# Minibinder mutations against Heliobacterium modesticaldum peptide deformylase

The target was peptide deformylase from Heliobacterium modesticaldum.

Target sequence: MAVYEILKMGDPVLREKAKPVTRFNSNLGRLIDDMFDTMAAARGVGLAAPQIGIGKRVCVVEVGKRRFELVNPEIIEAEGEQCDAEGCLSIPDYTGRVKRFQRVRVKAQDRKGETFIAEGTDLLAVAFQHEIDHLDGILFVDRVENDNPEE

Starting binder: GMRELLRRILREGLSPEEARREIRAYMAEKGISIQKARQRVMAFLFNQPDFPEGASEEEVERFLDFMEEAFEELLRESQ

All structures, and the effect of every mutation on binding, were computed rather than measured.

Round 1. E61->S/D65->H was predicted to weaken binding, so the starting design remained the running best. In binder helix 4, E61 had hydrogen-bonded to and rested against target N25, whereas serine bonded to target S26. D65 had formed a salt bridge with target R30, and histidine found no lasting partner. Losing that charge pair may have mattered, although the mutations were not separated.

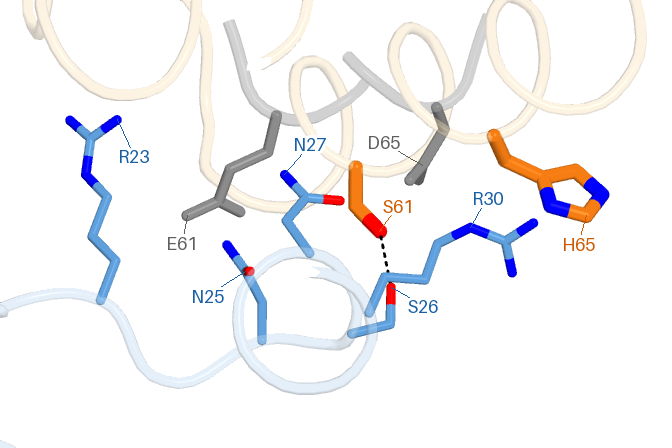
E61->S/D65->H, with old side chains in gray, new ones in orange, and target residues including N25, S26 and R30 in blue. Here and below, any dashes link polar atoms that lie close in one sampled model; the text goes by what most predictions agree on, which may be fewer bonds.

Round 2. A43->L was predicted to be severely damaging and was discarded. The alanine, in binder helix 3, had only grazed target loop residues G53 and I54. With leucine, the binder could not be placed reliably, so crowding against the loop was only a possible explanation.

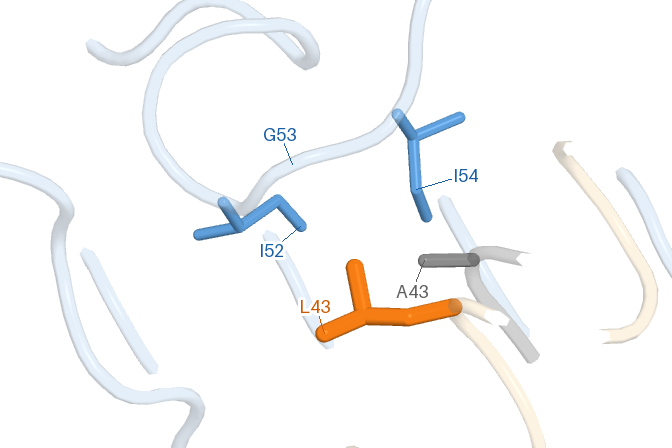
A43->L beside target I52, G53 and I54.

Round 3. With Q35->N/L64->F, the modelled interface improved, giving a new running best. Shortening binder residue 35 removed a marginal contact with target V3. Phenylalanine at 64 lay against target N27 as leucine had, perhaps offering it a broader surface. Elsewhere, binder E68 gained a salt bridge with target R30. Neither mutation could be credited alone.

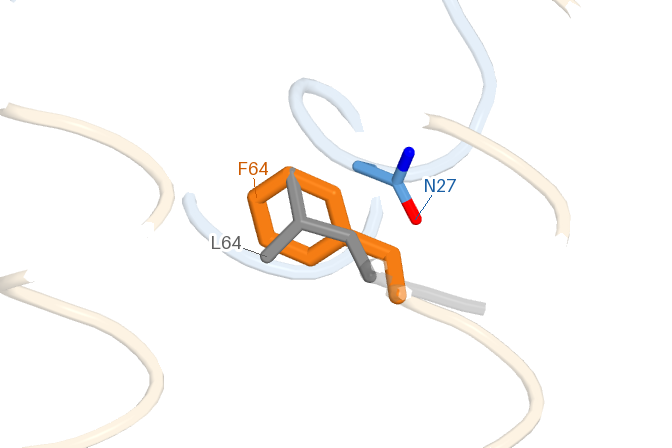
L64->F beside target N27.

Round 4. K36->R/F46->L was predicted to destabilize the complex greatly and was dropped. Arginine preserved the salt bridge from binder position 36 to target E5. Further along helix 3, F46 had spanned target N27, L31 and I54, but leucine reached only I54. Poorer coverage of this partly hydrophobic patch seemed the likelier cause, though binder E68 also lost its hold on target R30.

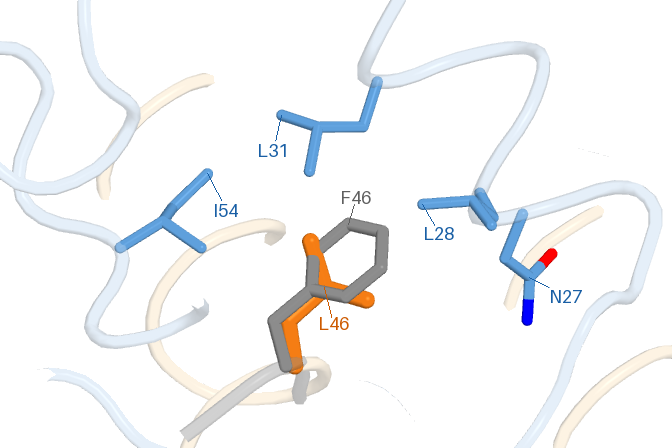
F46->L with target N27, L28, L31 and I54.

Round 5. R38->K/V41->T/E68->H was predicted to be tolerated, leaving the running best unchanged. Lysine kept the salt bridge to target D34 and added packing against target A2 and Y4. Histidine stayed against target R30, giving up glutamate's salt bridge but also removing a negative charge near target D34. Binder position 41 had no persistent contact in either form.

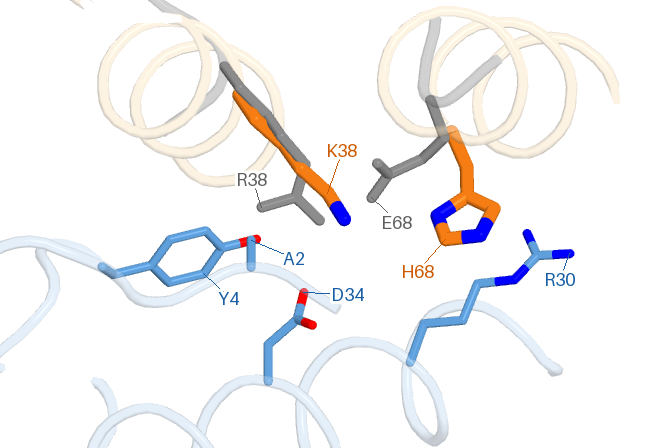
R38->K/E68->H with target A2, Y4, R30 and D34.

Round 6. Under R38->K/F46->L/V60->A, the modelled interface deteriorated sharply, and the set was rejected. Lysine behaved as before, and binder residue 60 merely brushed target R23 either way. This time L46 retained target N27, L31 and I54, so the contacts did not explain the loss. Still, F46->L was common to rounds 4 and 6, suggesting that leucine was a poor substitute for the ring.

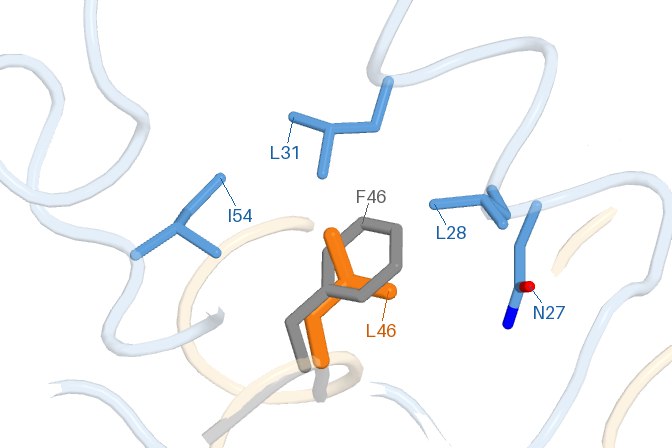
F46->L near target N27, L28, L31 and I54.

Round 7. E61->Q/E68->A was predicted to weaken binding and was not kept. Binder residue 61 exchanged its hydrogen bond to target S26 for one to N25. Alanine still touched target R30 but could not pair with its charge. Either change could have been responsible.

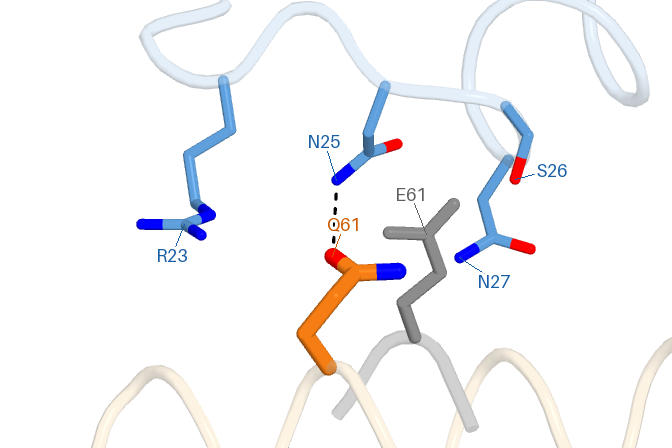
E61->Q with target R23, N25, S26 and N27.

Round 8. L75->F left predicted binding about the same, and the running best stood. Neither side chain at this helix 4 position engaged the target consistently. Binder E57 regained a salt bridge to target R23, without evident benefit.

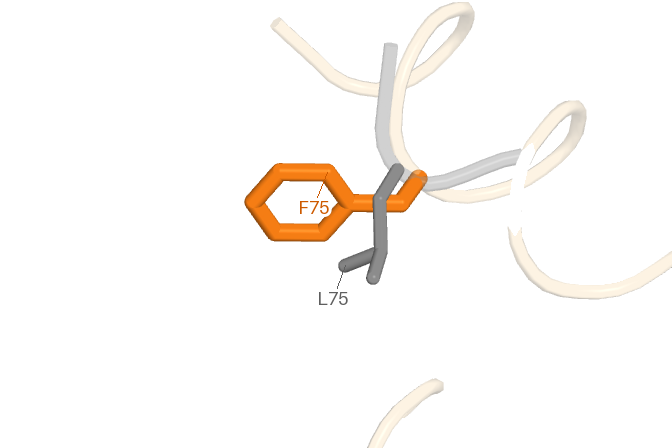
L75->F, with no target residue close enough to be drawn.

Round 9. M42->Q/A43->I/P52->F/L75->F was predicted to stabilize the complex and became the running best. Binder M42 had only skimmed target Y4, whereas the glutamine amide hydrogen-bonded to target N27. I43 settled against target G53, where the lack of a side chain leaves backbone accessible. Binder loop residue 52 remained out of contact, and F75 just reached target M1. Binder N35 also gained a hydrogen bond to the backbone of target V3. No mutation was isolated as the cause, but isoleucine's fit suggested that leucine's problem in round 2 was shape or context rather than size.

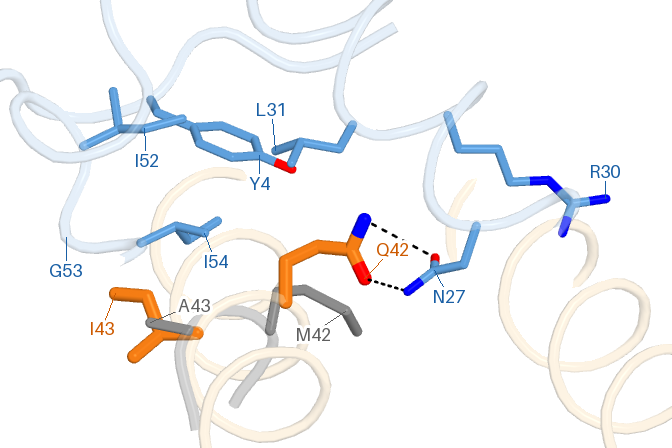
M42->Q/A43->I with target residues including Y4, N27, G53 and I54.

Round 10. N35->F/Q42->H/I43->V/F46->Y was predicted to be highly damaging and was discarded. F35 lost asparagine's packing and hydrogen bond with target V3, and H42 bonded to target Y4 instead of N27. Valine still met target G53. Y46 added a hydrogen bond to the backbone of target N27 but no longer reached target L28 or K56. The cost may have been spread over several positions.

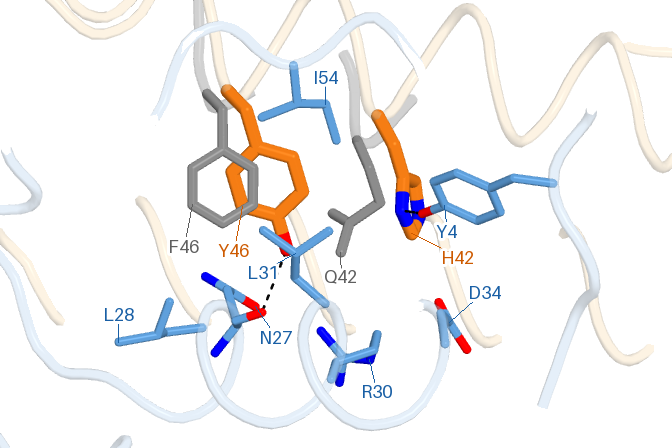
Q42->H/F46->Y with target residues including Y4, N27, L28, L31 and I54.

Round 11. E61->Y was predicted to be tolerated, but was not adopted. Binder E61 had hydrogen-bonded to both the side chain and backbone of target S26, while tyrosine made no lasting contact. Those bonds therefore appeared to contribute little, perhaps because water could replace them.

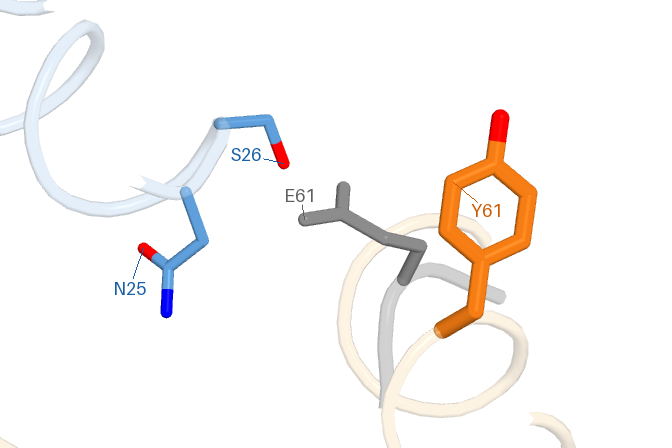
E61->Y beside target N25 and S26.

Round 12. After N35->Q/R38->K, the modelled interface was about as good as before, and the running best was retained. The longer amide at binder position 35 lost its hydrogen bond and only grazed target V3 and Y4. Lysine shifted the packing of residue 38 from target A2 to Y4 and kept the bridge to D34, suggesting that either positive side chain could serve.

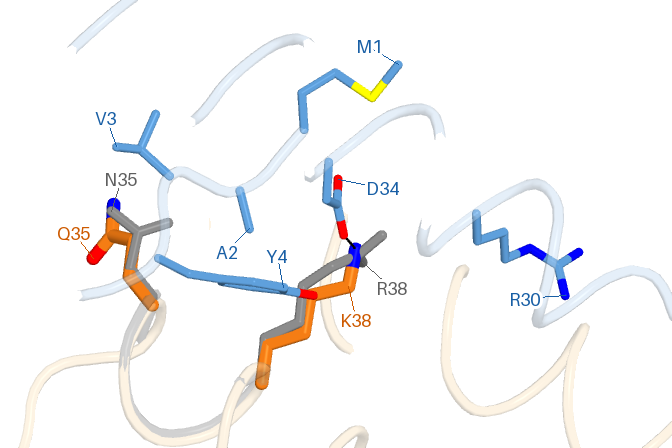
N35->Q/R38->K with target residues including A2, V3, Y4 and D34.

Round 13. I43->V/F46->M/E68->H was predicted to be roughly neutral and was not carried forward. Valine maintained the contact with target G53. Flexible, nonpolar methionine covered target L31, I54 and K56 but lost N27 and L28. Histidine lay against target R30 without the former salt bridge.

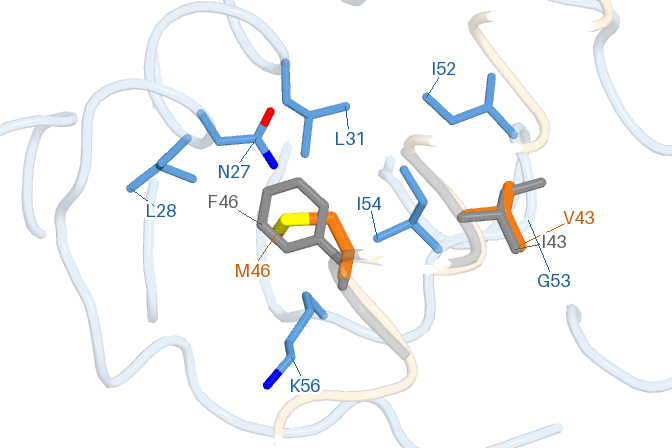
I43->V/F46->M with target residues including L31, G53, I54 and K56.

Round 14. E68->H alone was predicted to strengthen binding and entered the running best. Histidine kept the packing against target R30, yet that salt bridge disappeared, as did the one from binder R38 to target D34. The contacts did not readily explain the gain, although a largely neutral side chain may suit a surface bearing both charges. By comparison, I43->V/F46->M together appeared to have cancelled this benefit in round 13.

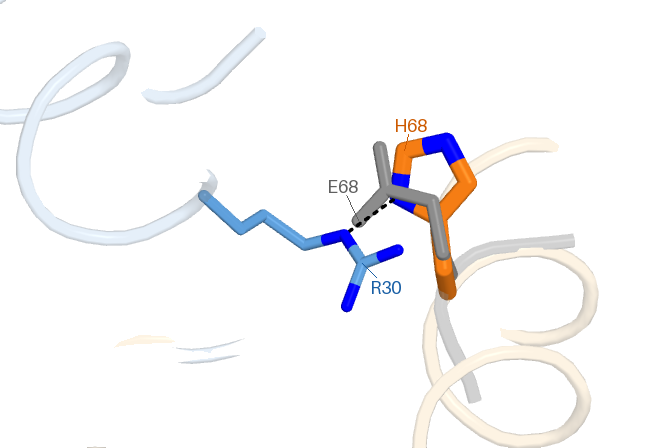
E68->H beside target R30.

Round 15. R38->K/Q48->N/E72->M was predicted to be slightly advantageous and was kept. Lysine stayed against target Y4 and restored the salt bridge with D34. In binder helix 4, M72 replaced a hydrogen bond to the backbone of target M1 with packing on that residue, and F75 settled against target M1 and A2. Binder loop residue 48 made no steady contact before or after. The restored charge pair or the nonpolar cover over the target's N-terminus may have supplied the small gain.

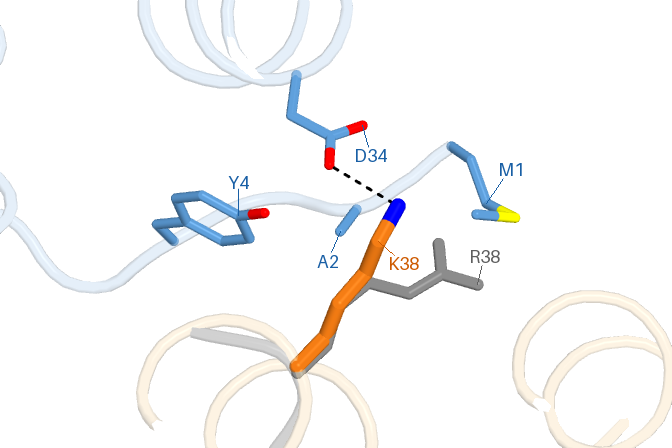
R38->K with target M1, A2, Y4 and D34.

Round 16. With M2->L/R8->Y/A28->R, the modelled interface improved slightly, and all three were retained. These positions in binder helices 1 and 2 had no persistent target contact with either set of side chains, so the contacts offered no explanation.

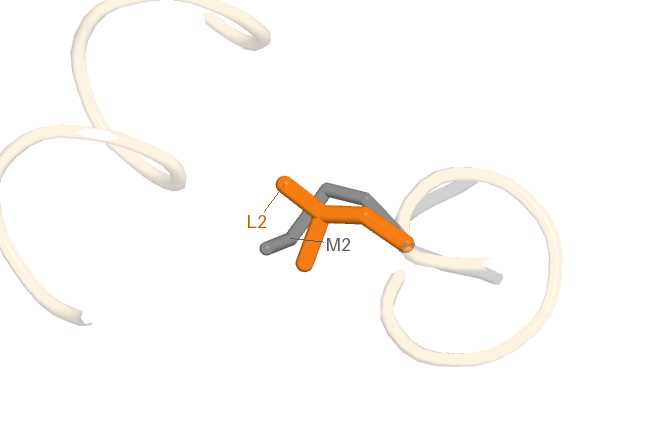
M2->L, with no target residue close enough to be drawn.

The round 16 design was the best overall, with a confidently modelled interface and predicted binding far better than at the start.

Final binder: GLRELLRYILREGLSPEEARREIRAYMREKGISINKAKQRVQIFLFNNPDFFEGASEEEVERFFDFMHEAFMELFRESQ

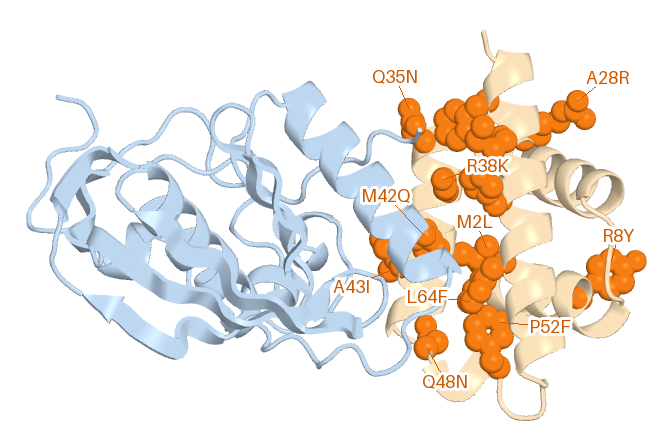
The final complex, with the target in pale blue, the binder in pale orange and side chains that differ from the start as orange spheres.

The predictions favored a binder that met this target through helices 3 and 4. In helix 3, they favored phenylalanine at 46, spread over target N27, L28, L31, I54 and K56, with beta-branched isoleucine at 43 against target G53 and I54. Position 38 suited a positive side chain facing target D34. Amides supplied hydrogen bonds: binder N35 to the backbone of target V3, and Q42 to target N27. Binder Q39 bonded to the target backbone at E5 and I52, and N47 did so at G53 and G55, though neither was varied.

In helix 4, the favored design placed F64, acidic D65 and H68 around target R30, with nonpolar M72 and F75 at the target's N-terminus. Only histidine at 68 showed its predicted benefit as a single mutation, and the hydrogen bonds of binder E61 appeared dispensable. The predictions argued most clearly against leucine at 43 and, from combined mutations, leucine at 46. They also disfavored E61->S/D65->H, E61->Q/E68->A and N35->F/Q42->H/I43->V/F46->Y as sets, without singling out any member.